The target was the ribbon-helix-helix protein CopG domain-containing protein from Candidatus Methanomassiliicoccus intestinalis.

Target sequence: MYRVMLPAELVPKIDKIIHDEQYAGRNDFTVRLIRNYLDEKEERDKISKQYEMFEADKKRRLKESSLDNENEE

Starting minibinder: SKSLEEVLDSLTDGESMQVLAIAANGFARRSREKGGNLSEDDLDALAEELADKMIALFASRGDDVDKADVKDPALYMFRNLKKIAAQ

In silico complex, binder last:
Amino acid sequence: MYRVMLPAELVPKIDKIIHDEQYAGRNDFTVRLIRNYLDEKEERDKISKQYEMFEADKKRRLKESSLDNENEE
Amino acid sequence: SKSLEEVLDSLTDGESMQVLAIAANGFARRSREKGGNLSEDDLDALAEELADKMIALFASRGDDVDKADVKDPALYMFRNLKKIAAQ
Repeated sequence: MYRVMLPAELVPKIDKIIHDEQYAGRNDFTVRLIRNYLDEKEERDKISKQYEMFEADKKRRLKESSLDNENEE
Repeated sequence: SKSLEEVLDSLTDGESMQVLAIAANGFARRSREKGGNLSEDDLDALAEELADKMIALFASRGDDVDKADVKDPALYMFRNLKKIAAQ
């Protein structure tokens, strides 16, 4: 069985955040901290994919513009 | 195998406390050894250790989770513990 006790120097700081952020307790704090990471990563991945699509479209438009210029008199 | 999200949905209060206790005590021990301010390399090593213990915990209840999915959340936890300790 792992020790359930937390280090004395961190207890007041962790418990203050639990109180101030209205977590349901230390277990809730743990689970939601990990979930916050997963949610943040999902958001970063969506933004990165949107940027990739934007850059691909920009590259395609530049190629089309170059071809149009070559066809001008 | 199970996703980390699925395991989190079914984590018991005791298991959640185990994870927090392992992380916080590991952080505190390493901080005492190093005289306070932990580097990113220190946090990465702590995250590796925590990830191994989380995988063992999940396996003990029959859940097979990829360590690669656990390591980055573990590092995130230690970065937050560092911020908390600095307050």

All structures and outcomes here came from computed predictions of the interface, with no affinity ever measured.

## Variant 1: E5R/L20Y

In the starting binder, the first parent sequence, E5 on helix 1 grazed target R35 and L38, while L20 on helix 2 nestled among target L6, R26, F29 and T30. E5R/L20Y was predicted to be deleterious.

R5 formed salt bridges with target D39 and E42 but sat near the positive R35, and Y20 touched target V4 instead of L6. Charge repulsion, the bulkier ring or both may have been responsible.

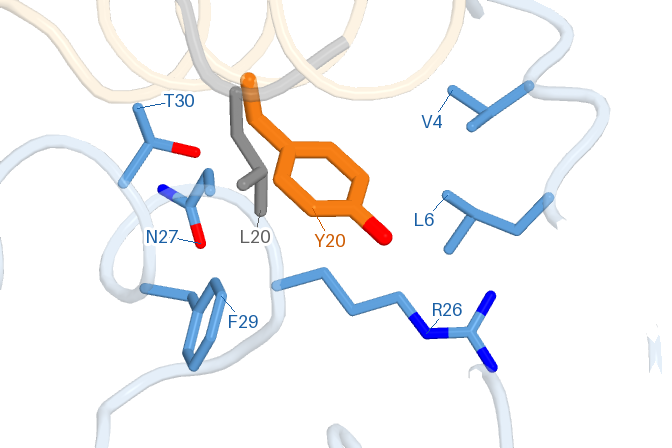
L20Y near target V4, L6, R26, F29 and T30, with the old binder overlaid on the new pose (old side chain gray, new orange, target residues blue). The close-ups each come from a single predicted structure, whose polar contacts are dashed; the discussion ignores those that don't recur across predictions.

## Variant 2: N25F

Binder N25, on helix 2, hydrogen-bonded to the backbone of target M5. Swapping it for phenylalanine was predicted to be deleterious. The binder could not be placed reliably, perhaps because a phenyl ring cannot supply that bond.

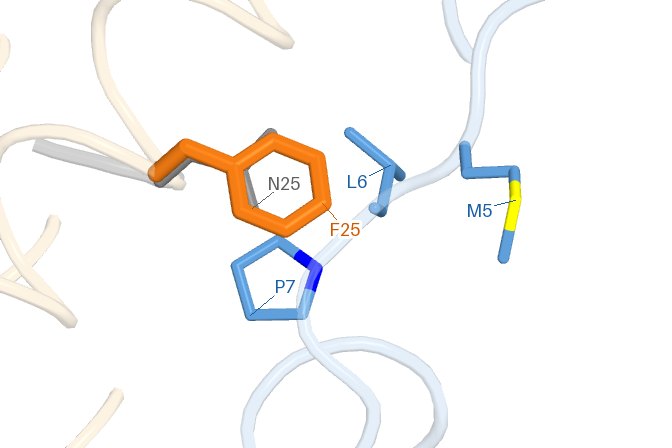
N25F beside target M5, L6 and P7.

## Variant 3: V19E

V19E replaced a helix 2 valine resting against target T30. The prediction was strongly deleterious. No dependable arrangement emerged, but partly burying a charge, which costs it its surrounding water, was a plausible cause.

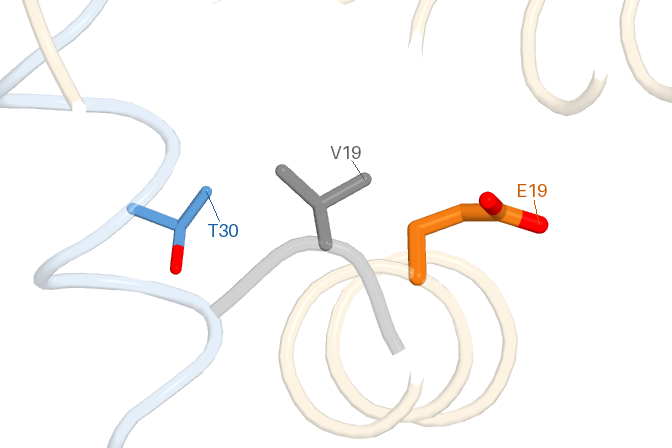
V19E next to target T30.

## Variant 4: A28L/Y76K

Binder A28 on helix 2 touched target P7, and Y76 on helix 4 lay against target L33, Y37 and E40, hydrogen-bonding to the last. Together, the swaps were predicted to be deleterious. The complex was too uncertain to distinguish crowding at position 28 from loss of the ring at 76.

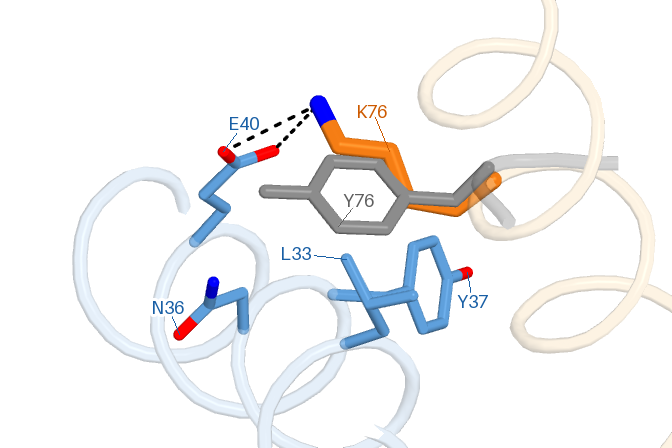
Y76K with target L33, N36, Y37 and E40.

## Variant 5: I84W

I84W enlarged a helix 4 residue that contacted target K13 and I17. This swap was predicted to be deleterious. Tryptophan may have been too large for the site, although there was no trustworthy pose to confirm it.

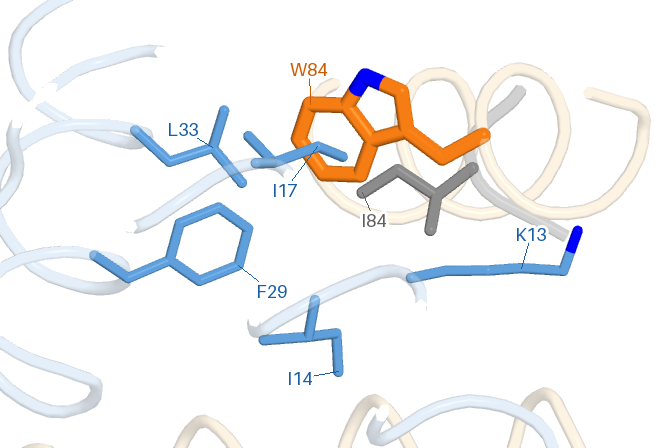
I84W among target K13, I14, I17, F29 and L33.

## Variant 6: D72S/Y76F

On helix 4, binder D72 leaned on target Y37, and Y76 met target L33, Y37 and E40. D72S/Y76F was predicted to be neutral, so the parent sequence stayed.

S72 hydrogen-bonded to target Y37, while F76 kept L33 and Y37 but lost E40. The tyrosine hydroxyl may have been dispensable, or the new bond may have offset its loss.

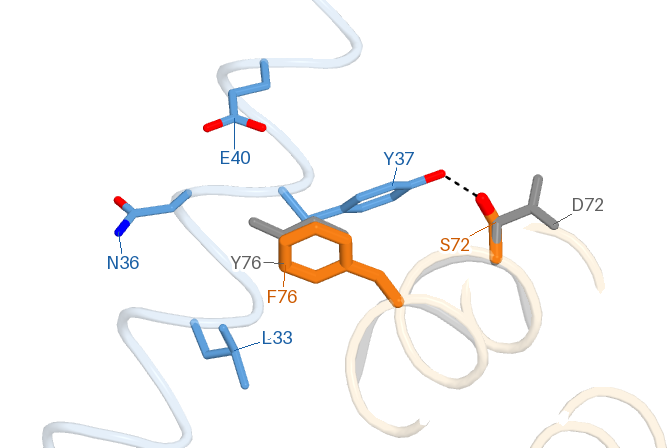
D72S/Y76F near target L33, N36, Y37 and E40.

## Variant 7: S16A/M17L

Binder S16 and M17, neighbours on helix 2, touched target N27 and R26, respectively. The pair of swaps was predicted to be beneficial and entered the parent sequence.

Both contacts persisted, and L17 also reached target V4. That added nonpolar contact could have helped, as could alanine's greater helix propensity than serine's, but neither swap was tested alone.

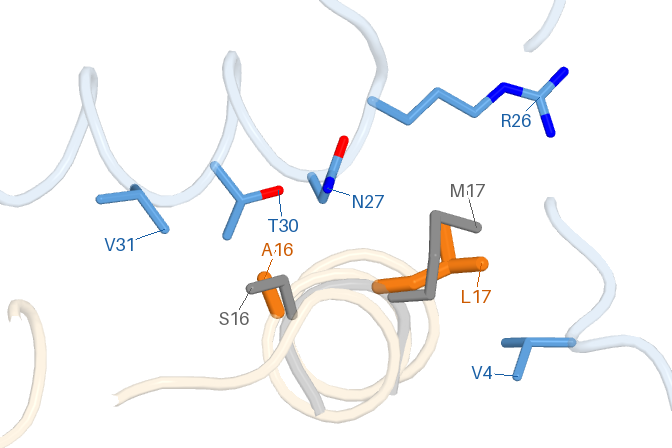
S16A/M17L with target V4, R26, N27, T30 and V31.

## Variant 8: E5P/L8F

In helix 1 of the new parent sequence, E5 formed a salt bridge with target R35, and L8 contacted target I34 and R35. The prediction for E5P/L8F was deleterious.

P5 touched target L38 and F8 retained only I34, so both positions lost R35. Besides removing the charge pair, proline may have disturbed the helix, since it lacks a backbone amide hydrogen.

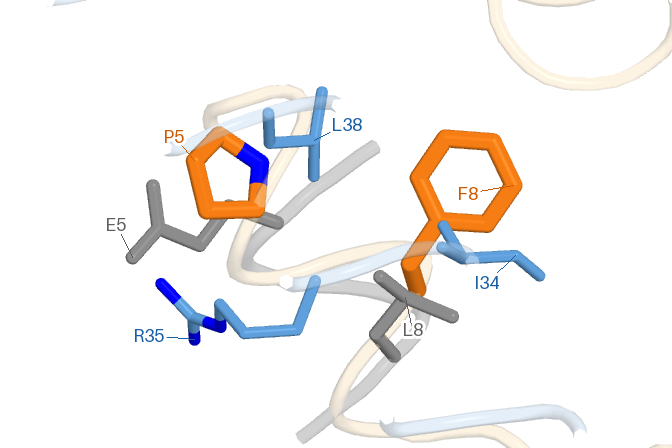
E5P/L8F facing target I34, R35 and L38.

## Variant 9: L8W/A16M

These swaps enlarged binder L8, which met target I34 and R35, and A16, which met target N27. They were predicted to be strongly deleterious. The binder's placement became uncertain, and overcrowding at either site was a possible explanation.

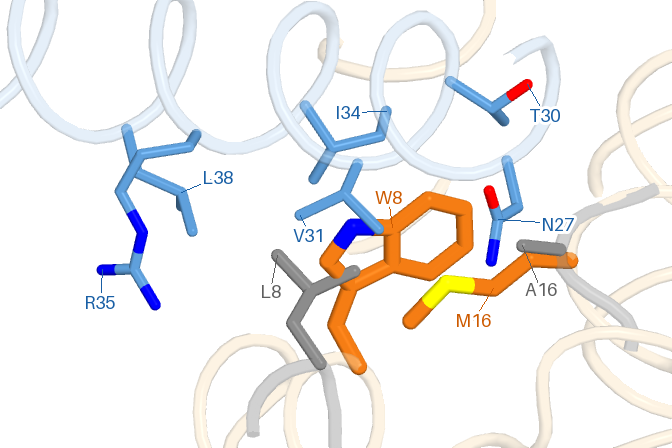
L8W/A16M with target N27, T30, V31, I34, R35 and L38.

## Variant 10: P73L

Binder P73 sat within helix 4, against target Y37. Leucine there was predicted to be beneficial, and P73L was carried forward.

L73 kept that contact and added a backbone hydrogen bond to target Y37. Binder L8 gained target Y37 and L38, although L4 lost L38 and helix 2 loosened its hold on target N27. Removing proline may have regularized helix 4 and let nearby side chains settle.

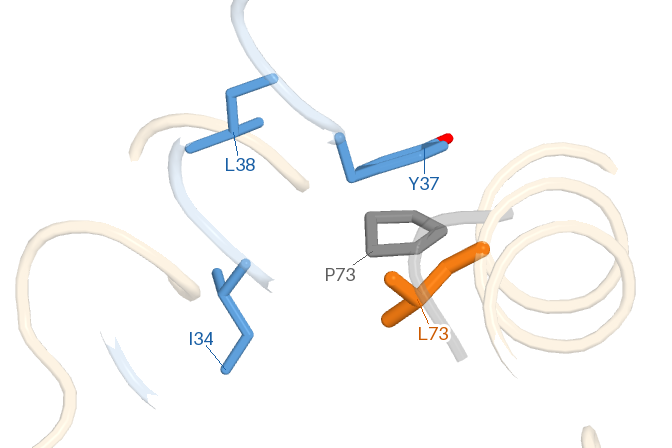
P73L beside target I34, Y37 and L38.

## Variant 11: A24L

The methyl group of binder A24, on helix 2, lay against target P7. A24L was predicted to be strongly deleterious.

L24 reached target L10 and I14 as well as P7, but binder L17 lost target V4 and binder L20 lost target L6. The larger side chain probably wedged the helix away, gaining local contacts at its neighbours' expense.

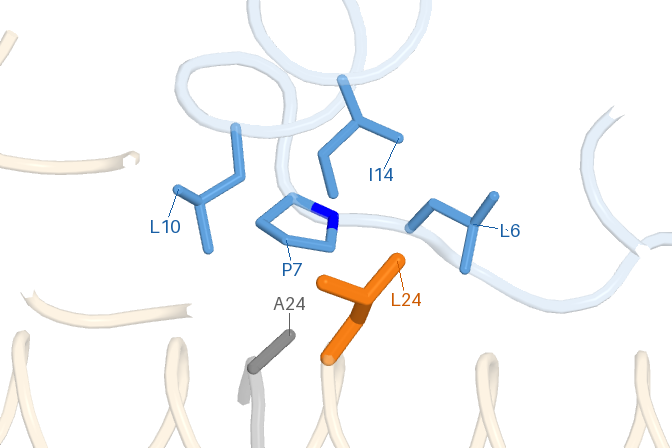
A24L among target L6, P7, L10 and I14.

## Variant 12: L8R/A21D

Binder L8 now covered target I34, Y37 and L38, while A21 on helix 2 only brushed target V4, M5 and L6. Introducing the two charges was predicted to be strongly deleterious.

R8 contacted target I34, R35 and L38, and D21 remained at the margin. The salt bridge from binder D9 to target R35 disappeared, as did the contact of binder L20 with target T30. Either new charge may have been poorly suited to its largely nonpolar surroundings.

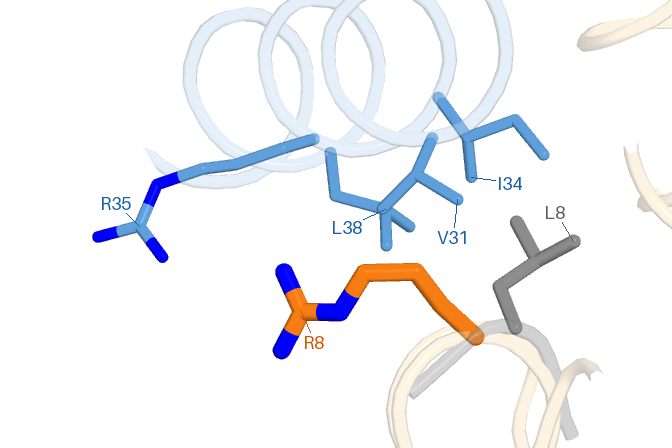
L8R near target V31, I34, R35 and L38, with the old binder overlaid on the new pose.

## Variant 13: D72E/L73F

Binder D72 and L73 both touched and hydrogen-bonded to target Y37, and D72 also paired with target R44. D72E/L73F was predicted to be neutral and was not kept.

E72 preserved its partners and added a salt bridge to target K41. F73 touched target I34 and Y37 without the backbone bond. Retaining an acid beside a hydrophobic residue seemed sufficient, and the extra salt bridge brought no evident net gain.

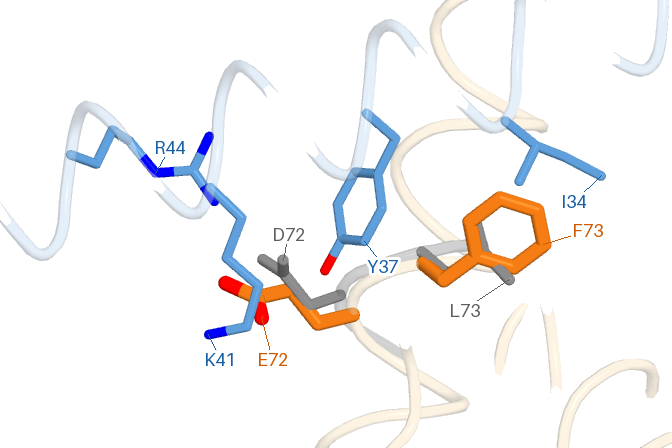
D72E/L73F with target I34, Y37, K41 and R44.

## Variant 14: D13L/D72S

This variant removed two binder acids: D13 on helix 2, beside target N27, and D72, which engaged target Y37 and R44. It was predicted to be deleterious.

L13 still touched target N27, and S72 still hydrogen-bonded to Y37, but the bridge to R44 was gone. That bridge had been absent from the parent sequence of variant 6, which might explain why D72S was tolerated there. D13L could also have contributed.

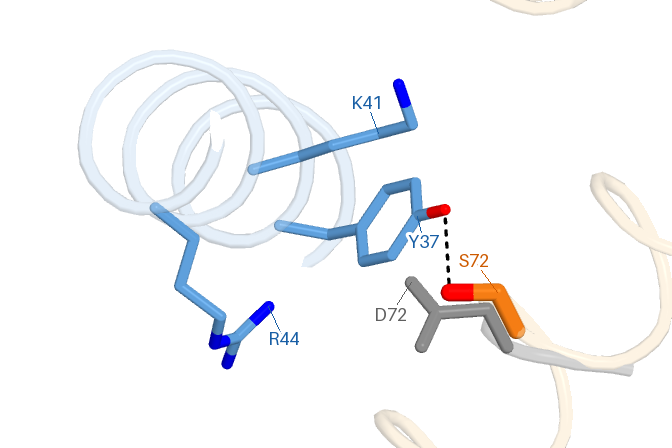
D72S near target Y37, K41 and R44.

## Variant 15: L17M/Y76F

Binder L17 touched only target V4, and Y76 lay against target L33, Y37 and E40, by now without its hydrogen bond. L17M/Y76F was predicted to be beneficial, and this variant became the parent sequence.

The restored M17 spanned target R26, N27 and T30, while F76 added target N36 to the ring's contacts. Flexible methionine may have suited the interface as it stood after P73L, and an unpaired hydroxyl was probably cheap to lose. Their contributions could not be separated.

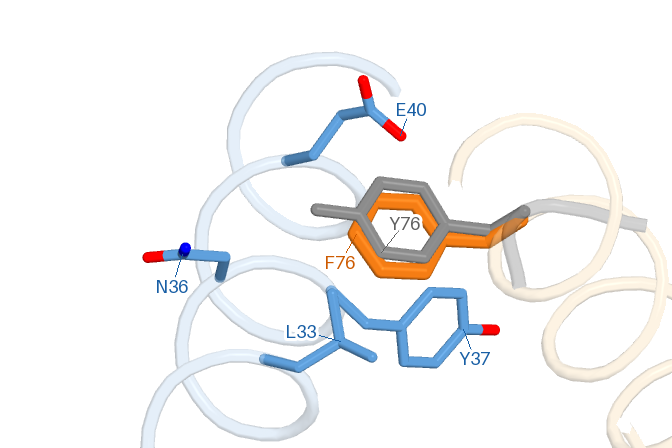
Y76F against target L33, N36, Y37 and E40.

## Variant 16: D72N/Q87K

Binder D72 engaged target Y37 and R44, while the terminal Q87 touched target I17 and made a backbone hydrogen bond to K13. A deleterious effect was predicted for the two swaps.

N72 lost the salt bridge and scarcely reached target Y37. K87 kept target I17 but lost the bond to K13. The result again suggested a role for the acid at 72, though placing lysine near target K13 may also have hurt.

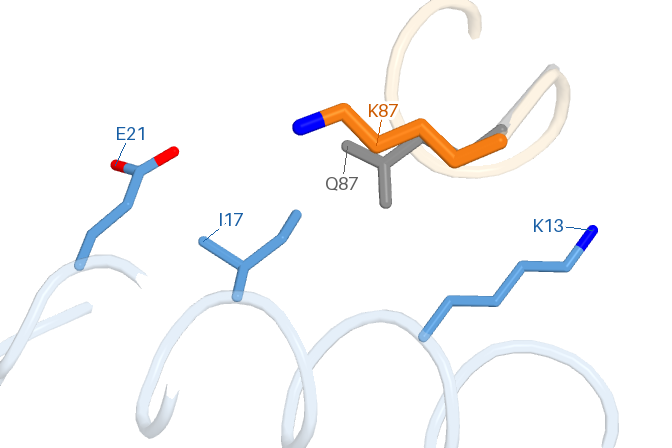
Q87K near target K13, I17 and E21.

## Variant 17: R29K

Binder R29, on helix 2, had no lasting contact with the target. R29K was predicted to be neutral, leaving the parent sequence unchanged. Lysine likewise found no partner, and it presumably mattered little which base occupied this position.

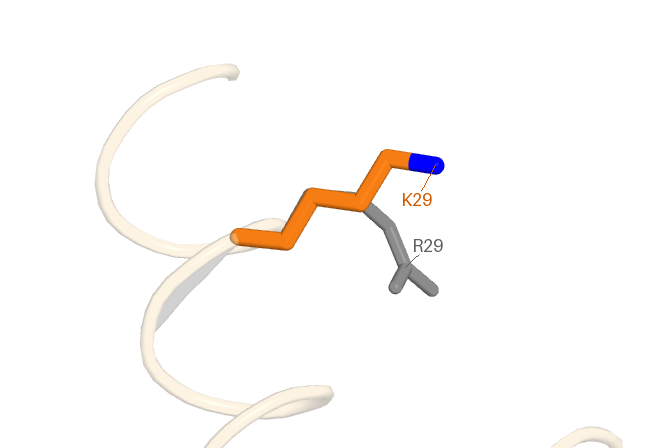
R29K, with no target residue near enough to draw.

## Variant 18: S3N/E6D

Neither binder S3, in the opening loop, nor E6, on helix 1, consistently touched the target. The swaps were predicted to be neutral and were not retained. Both new residues stayed clear of the target, which probably explained the outcome, even though binder E5 gained a salt bridge to target K41.

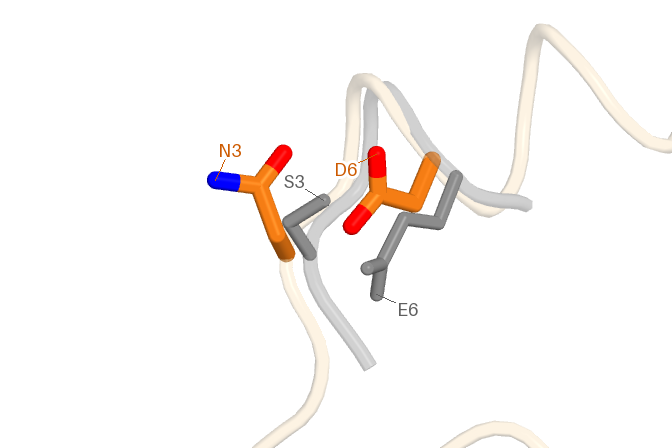
S3N/E6D, with no target residue within drawing range.

## Variant 19: L8Y/L73Y

Binder L8 contacted target I34, Y37 and L38, and L73 shared Y37. Swapping both leucines for tyrosine was predicted to be strongly deleterious.

Y8 kept only target I34, Y73 touched I34 and Y37, and binder D9 lost its bridge to target R35. Since variant 13 had tolerated a ring at 73, position 8 was the likelier problem, although the two rings may have crowded each other.

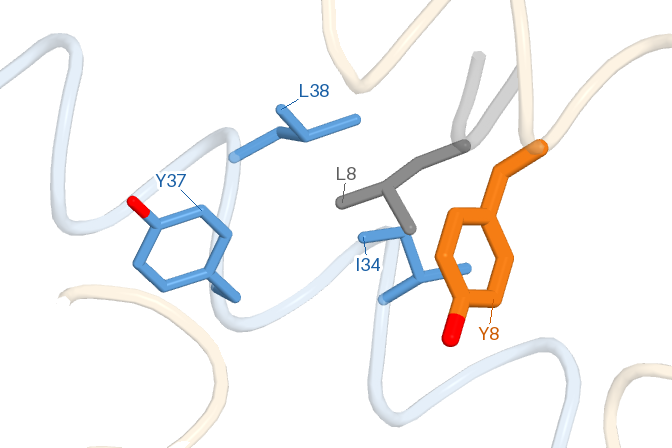
L8Y beside target I34, Y37 and L38.

## The final design

Variant 15 was the best overall. It differed from the start by S16A/P73L/Y76F, a combination predicted to be strongly beneficial, and its interface was modelled with confidence.

Final sequence: SKSLEEVLDSLTDGEAMQVLAIAANGFARRSREKGGNLSEDDLDALAEELADKMIALFASRGDDVDKADVKDLALFMFRNLKKIAAQ

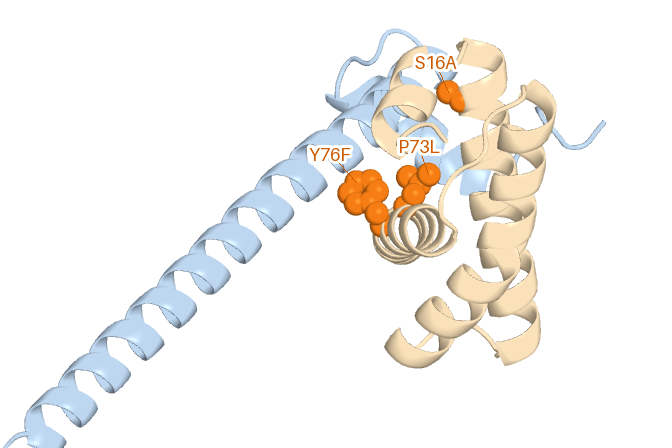
The final complex, with the target pale blue, the binder pale orange and the side chains changed from the start as orange spheres.

## What the predictions favored

The predictions favored moderately sized hydrophobic side chains along the target helix running from R26 to R44. Binder L8, L73 and F76 surrounded target Y37 and its neighbours, while M17 and L20 covered the region around target T30. Leucine was preferred to proline at 73, the only beneficial swap tested alone. The design also kept alanine at 16, small side chains at 24 and 28 against target P7, and isoleucine at 84 against target K13, I14 and I17.

Polar contacts framed this core: binder D9 with target R35, binder R32 with target E9, binder N25 with the backbone of target M5, and an acid at 72 with target Y37 and R44.

Single swaps argued against an acid at binder position 19, extra bulk at 24 or 84, and phenylalanine at 25. Paired swaps argued, less directly, against aromatic or charged residues at 8 and against removing the acid at 72 once it had paired with target R44. Overall, the predictions favored side chains that fitted the available space and preserved these polar partnerships.